User: How can a minibinder grip a site where greasy side chains and exposed strand backbone lie beside charged loops? My target is a putative phage-like protein from Alphaproteobacteria.

Target sequence: MIDELGLAHARSRIDLAVFNGHLHGYEIKSAADTLGRLPRQLATYMGALQKLTLVVATRHLEAAAAIAPEWCGMTEIVEGPRGGITFTSHRRARVNPGLDPFMLAHLLWHPEAQNLLRARGASNADVNAPRVRLYRVLADEVPVRELAPAIKAAMASRTRWRDHPQPL

Starting binder: MSLKEILRIFSELADLVEELKRLEEELAKDPGDEDLRRRIEEVKERIRRTRRRLQDRIEEFNENNGGEQVFMFIQ

Modelled complex:
């Protein structure tokens, strides 16, 4: 979902996310893919990820590097002589200077955001506020260094919960 | 070590998805082509196996790496 400020939320659109000190997204562009949507995809991820690495086939390397901001990492998918795949790092990801705590907060599902605020002693009015105000309060009141680990914990709980049979 | 393996499997999955797309476009031009339909089902089955393999490796990675966690986002 893209909010009314024209910023994309990182709802399930990035291919993979890795938490290791930072929320680090990975977007894969294989040889069969095109880069036509890459500028829009980057705009979608801008603000919601602490780091982003593009993992691209060799034929895409030059064009992707020209499109991607300097803070994005760049990893090449290299096809070996026997058809196997290896990876070559061309540029390490840096912390996203345009990180928007409001967009980062939207990585939490609504109940998870409510629970985080409740655990921090927020008023019932804030916890039950309309969604836009709820996430604004969360972004304003919870520092990124605390918000990112909370998102990691929430996502880990979703994965464990998936081991149980269920409707959703 | 395991992150590179996860990326490798994801890259294989992406290639299979693109192949399926091409085959489906070809079938639309000749809907009665039984060979294309058979090929499409074979590619679909390989996609299902590859997706399952990817999920299994992510789960193994997360079980063995308490400090580092990987999540696949459904598109």
């Amino acid at each position: 979902m893209i909010d009314e400020l024209g910023l994309a939320h990182a709802r399930s659109r990035i291919d993979l996310a890795v938490f290791n000190g930072h929320l680090h997204g990975y977007e894969i562009k294989s040889a069969a893919d095109t880069l036509g949507r890459l500028p829009r995809q980057l705009a979608t991820y801008m603000g919601a990820l602490q780091k982003l690495t593009l993992v691209v086939a060799t034929r895409h390397l030059e064009a992707a590097a020209a499109i991607a901001p300097e803070w994005c990492g760049m990893t090449e998918i290299v096809e070996g002589p026997r058809g196997g795949i290896t990876f070559t790092s061309h540029r390490r990801a840096r912390v996203n200077p345009g990180l928007d705590p409001f967009m980062l907060a939207h990585l939490l599902w609504h109940p998870e955001a409510q629970n985080l605020l409740r655990a921090r002693g927020a008023s019932n009015a804030d916890v039950n506020a309309p969604r836009v105000r709820l996430y604004r309060v969360l972004a304003d009141e919870v520092p990124v260094r605390e918000l990112a680990p909370a998102i990691k914990a929430a996502m880990a709980s979703r994965t464990r919960w998936r081991d149980h049979p269920q409707p959703l | 070590m395991s992150l590179k393996e996860i990326l490798r499997i994801f890259s294989e999955l992406a290639d299979l998805v693109e192949e399926l797309k091409r085959l489906e476009e070809e079938l639309a031009k000749d809907p009665g082509d039984e060979d294309l339909r058979r090929r499409i089902e074979e590619v679909k089955e390989r996609i299902r196996r590859t997706r399952r393999r990817l999920q299994d490796r992510i789960e193994e990675f997360n079980e063995n790496n308490g400090g580092e966690q990987v999540f696949m986002f459904i598109q």

Model: It has to cover nonpolar surface while leaving polar groups with partners or water. Here the binder's first helix lies across target V18, I28 and F87, while its short strand pairs with target A17 and F19. All structures and binding outcomes here are computed, not measured. Each candidate modifies the parent, the best design so far.

User: Should I worry about what L7E with R22Q does to binding?

Model: Yes, binding is predicted to worsen greatly, so the parent stays. Binder L7, in the first helix, rests against target I28 and F87, whereas R22 has no lasting contact. The candidate cannot be placed reliably. Burying a charge is a plausible cause, though neither substitution is tested alone.

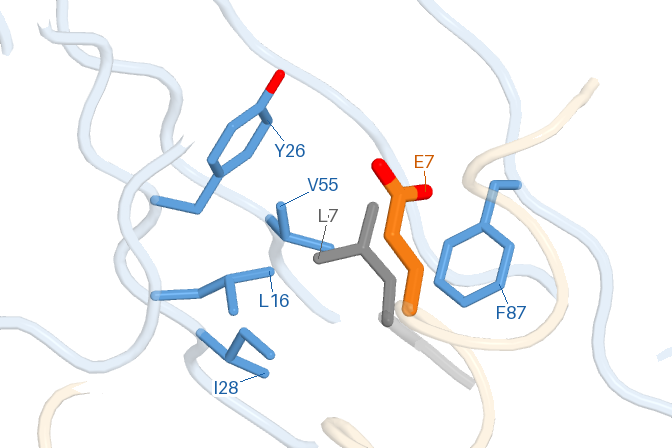
L7E is shown near target Y26, I28 and F87, with the old side chain gray, the new one orange and target residues blue. In every panel, a dashed line is a polar contact in that particular model; the discussion ignores those that don't recur across predictions.

User: Does F10M with F73M favour binding or disfavour it?

Model: Favours it, by prediction, and both carry forward. Helix position 10 still touches target D15, L16 and I28. Loop position 73 keeps target I14, M155 and its backbone hydrogen bond to D15, but loses A17. Binder V70 replaces M72 against target L16. Flexible methionine may fit more comfortably at either position.

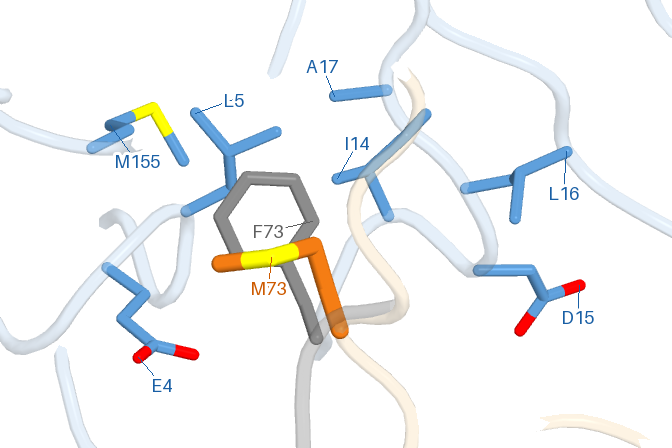
F73M is shown with target I14, D15, A17 and M155.

User: What's the verdict on binder D15E?

Model: Neutral: predicted binding is about the same, and the parent stays. This helix position trades a hydrogen bond to target S30 for packing against it, suggesting that the bond is dispensable.

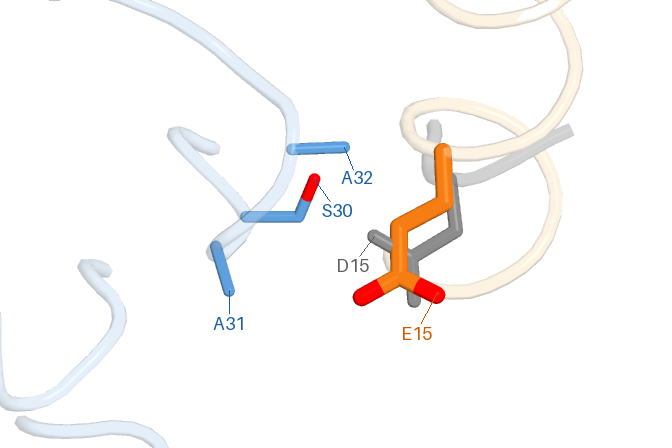
D15E is shown with target S30, A31 and A32.

User: Is the interaction likely to be reinforced by S11I with I74N?

Model: Yes, it is predicted to strengthen, making this the parent. In the helix, S11 only grazes the target, while isoleucine nestles among target I28, I77, I85 and F87. Loop position 74 goes from no persistent contact to brushing target H9. Binder F71 gains target K152, and binder L7 loses target Y26. Filling the hydrophobic patch seems the likelier explanation, but the pair is not separated.

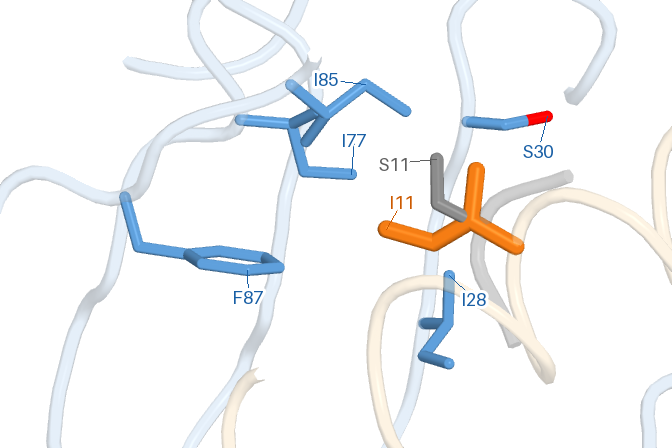
S11I is shown with target I28, I77, I85 and F87.

User: If E68F were made, would binding suffer?

Model: Yes, predicted binding suffers, so E68 stays. Both side chains reach from the binder's loop to target V18 and N20. Target K152 gains a hydrogen bond to binder G67's backbone but loses contact with binder F71. These exchanges don't clearly explain the decline.

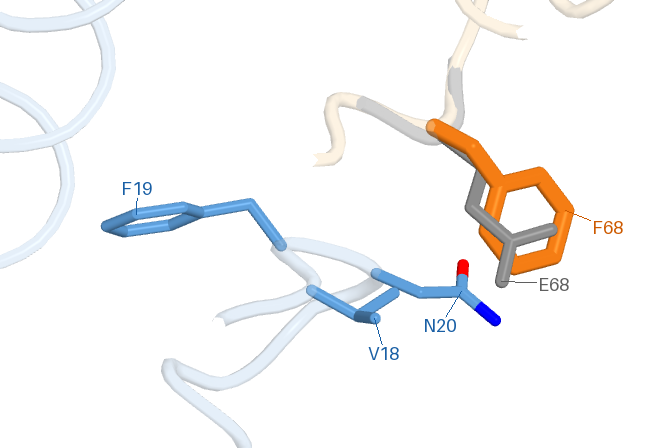
E68F is shown with target V18, F19 and N20.

User: Does L3R with F71L leave binding unchanged?

Model: No, computed binding goes down, and both are dropped. Helix position 3 keeps target V18 but hydrogen-bonds to Y26 instead of packing against it. Strand position 71 keeps its backbone pairing and target M155 and A156, exchanging K152 for packing against A17. Binder M73 loses its backbone bond to target D15. Either charge beside nonpolar surface or the missing aromatic ring could be responsible.

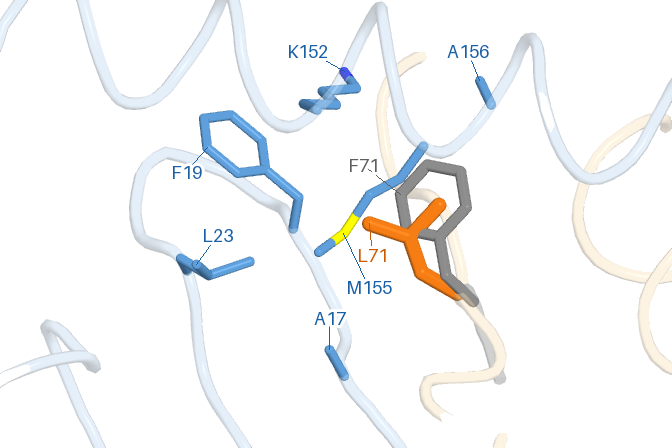
F71L is shown with target A17, K152, M155 and A156.

User: Should I worry about K4Y with V70I?

Model: No, they seem to leave predicted binding alone, and the parent stays. Helix position 4 still leans on target F87, and strand position 70 on target L16 and V18, so the added bulk finds no new partners.

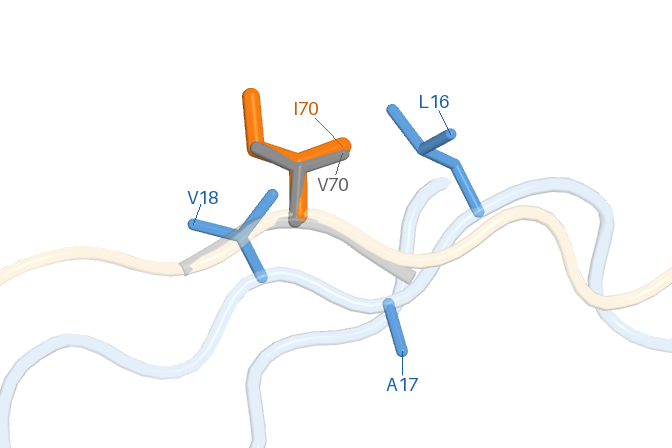
V70I is shown with target L16, A17 and V18.

User: Does R52Q favour binding or disfavour it?

Model: Neither, in the prediction, so it isn't kept. Position 52, in the binder's second helix, makes no sustained target contact with either side chain.

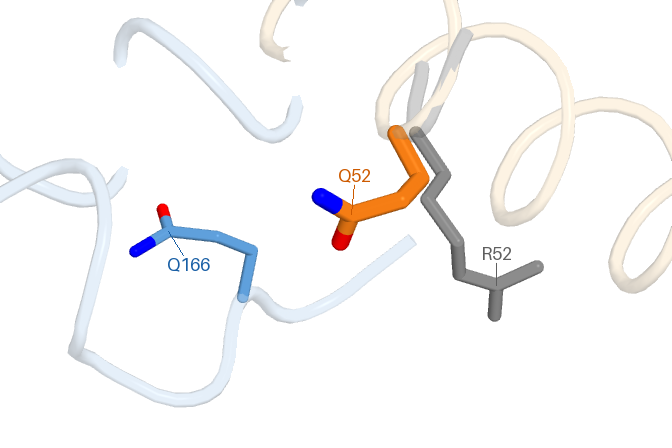
R52Q is shown with target Q166.

User: What's the verdict on V17I?

Model: Neutral, with modelled binding essentially unchanged and the parent retained. Valine in the first helix only skims target R11, and isoleucine establishes no lasting contact.

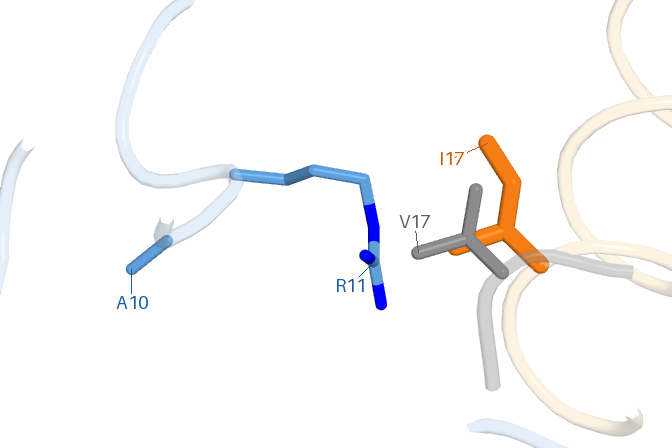
V17I is shown with target A10 and R11.

User: Is L20F likely to reinforce the interaction?

Model: No, it is expected to stay as is, and L20 remains. Phenylalanine reaches from the first helix to target L7, where leucine has no stable partner, but an extra contact need not bring a benefit.

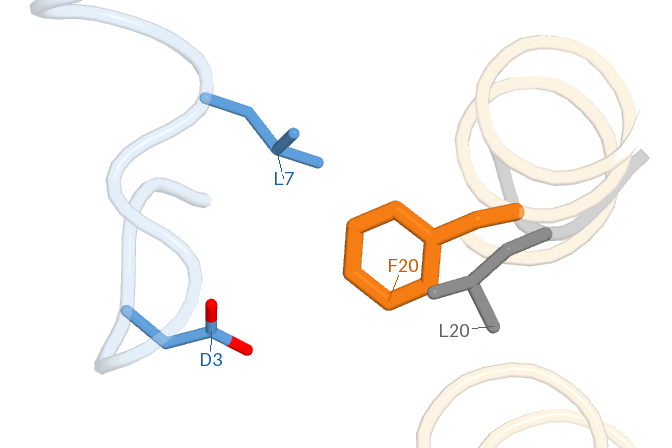
L20F is shown with target D3 and L7.

User: If M10R and K21R were made, would binding suffer?

Model: No, it is predicted to hold steady, and the parent stays. Binder R10 forms a salt bridge with target D15 and keeps I28, but gives up I14 and L16. Binder V70 also loses target L16, and helix position 21 loses its faint touch on target R11. The salt bridge may simply offset lost packing.

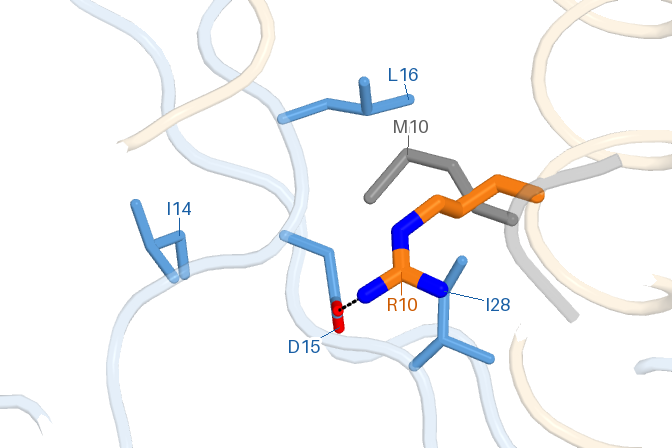
M10R is shown with target I14, D15, L16 and I28.

User: Does E18I leave binding unchanged?

Model: No, predicted binding goes up, and this becomes the parent. Glutamate in the first helix touches target A32 but puts its negative charge near target D33. Isoleucine sits against both, probably relieving repulsion while adding packing.

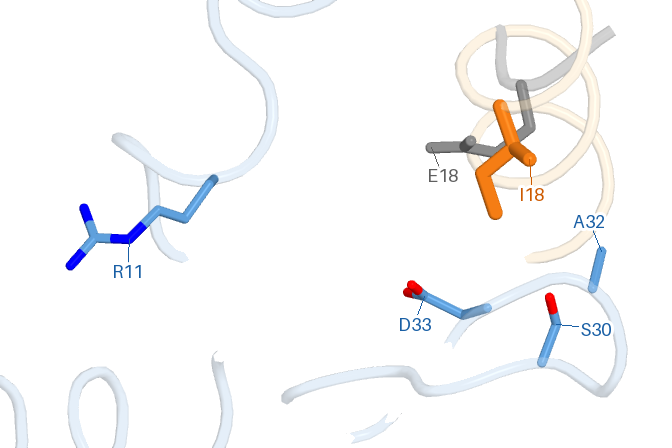
E18I is shown with target A32 and D33.

User: Should I worry about E24R with E68F?

Model: No, computed binding is about the same, and neither is kept. Binder R24, at a previously unengaged helix position, hydrogen-bonds to target L168's backbone, while position 68 keeps target N20 but loses V18. Binder R48, R51 and M72 gain contacts with target L168, Q166 and W161, respectively. These may offset the cost of E68F alone, though the parent also differs now.

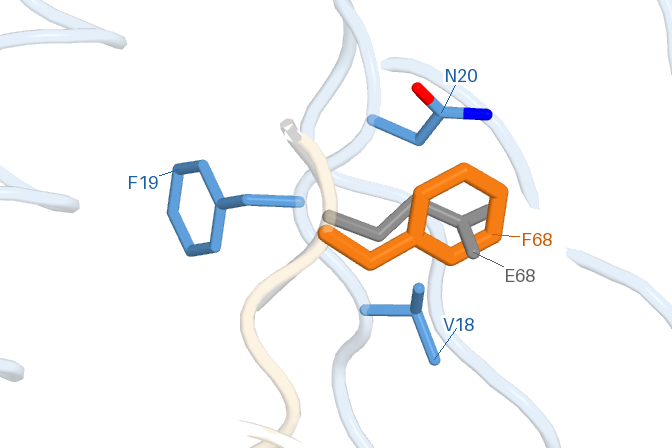
E68F is shown with target V18, F19 and N20.

User: Does R52M favour binding or disfavour it?

Model: Neither, the prediction suggests, so the parent stays. Methionine, like arginine, finds no regular partner from the second helix. Binder N74 gains a hydrogen bond to target D15, without evident benefit.

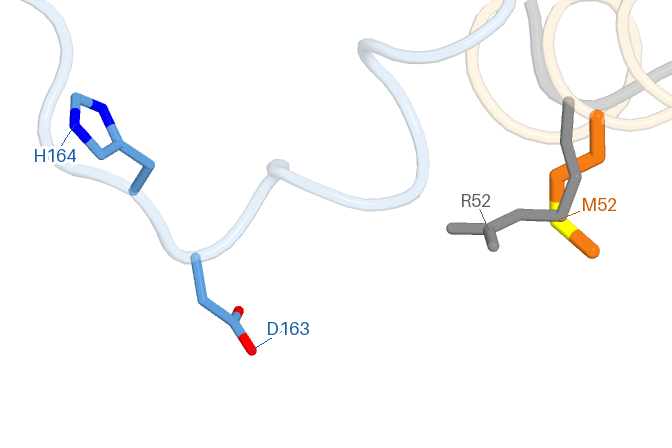
R52M is shown with target D163 and H164.

User: What's the verdict on V70W?

Model: Neutral for predicted binding, so V70 stays. On the binder's strand, tryptophan keeps target V18 but loses L16, while binder E59 approaches the like-charged target D163. Bulk seems tolerated here but unrewarded.

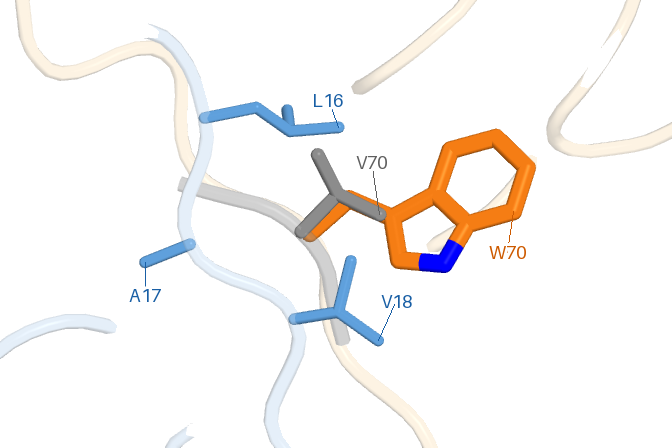
V70W is shown with target L16, A17 and V18.

User: Is I11W with R51Q likely to reinforce the interaction?

Model: No, it is predicted to be undermined, and the parent stays. Tryptophan keeps target I28, I77 and I85 but swaps F87 for S30. The binder shifts, and its L7 regains target Y26. Second-helix position 51 has no firm contact either way, so an oversized ring at 11 is the likelier cause.

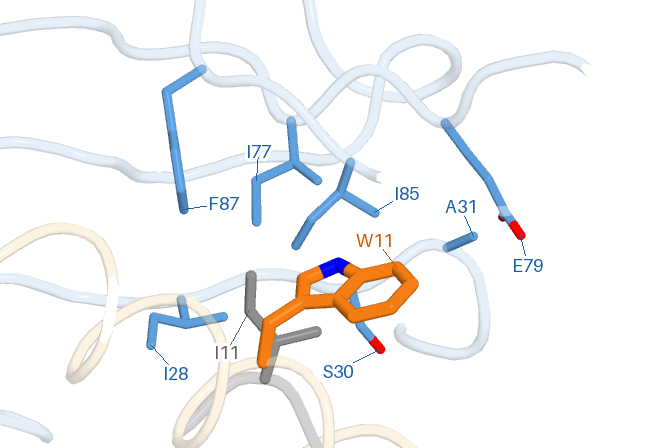
I11W is shown with target I28, S30, I77, I85 and F87.

User: If R52E and E68Q were made, would binding suffer?

Model: No, modelled binding holds steady, and neither carries forward. Binder position 52 remains unengaged despite the charge reversal. Loop position 68 keeps target N20 and loses V18, suggesting that neither that contact nor the negative charge is essential.

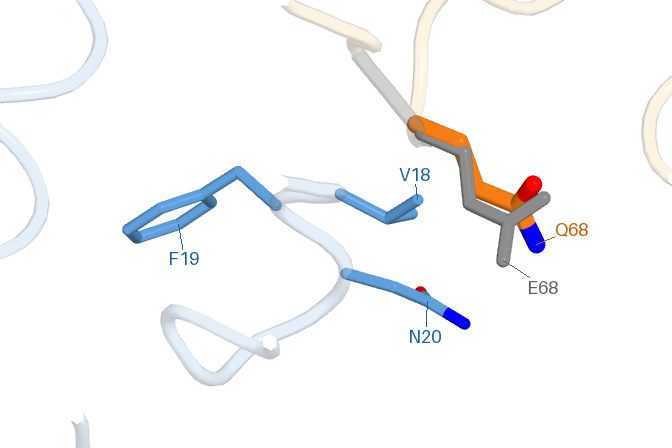
E68Q is shown with target V18, F19 and N20.

User: Which design comes out best?

Model: The one carrying F10M, S11I, E18I, F73M and I74N. It is predicted to bind far better than the start, with a confidently modelled interface.

Final binder: MSLKEILRIMIELADLVIELKRLEEELAKDPGDEDLRRRIEEVKERIRRTRRRLQDRIEEFNENNGGEQVFMMNQ

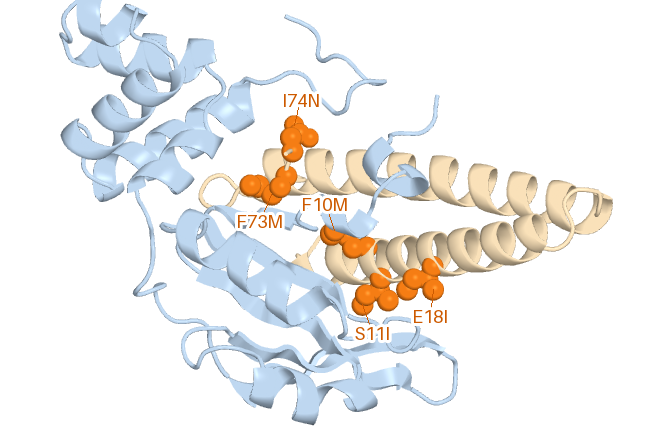
The final complex shows the target in pale blue and the binder in pale orange, with side chains that differ from the start as orange spheres.

User: What does this target want from a binder?

Model: The predictions favour a largely nonpolar helix face: binder L3 against target V18, L7 against F87, and a medium-sized branched residue at 11 among target I28, I77, I85 and F87. Isoleucine at binder 18, beside target A32 and D33, is the only gain traced to a single substitution. Binder R8 and D15 add hydrogen bonds to target I85 and S30.

Alongside, binder Q69 and F71 pair through their backbones with target F19 and A17, while F71's ring covers target M155 and A156. Methionines at binder 10 and 73 are favoured as a pair, and positions 4, 52 and 70 appear tolerant.

The predictions argue against an acid facing target D33 and against E68F alone. Less certainly, because the substitutions come in pairs, they disfavour charge at binder 3 or 7, tryptophan at 11 and leucine at 71.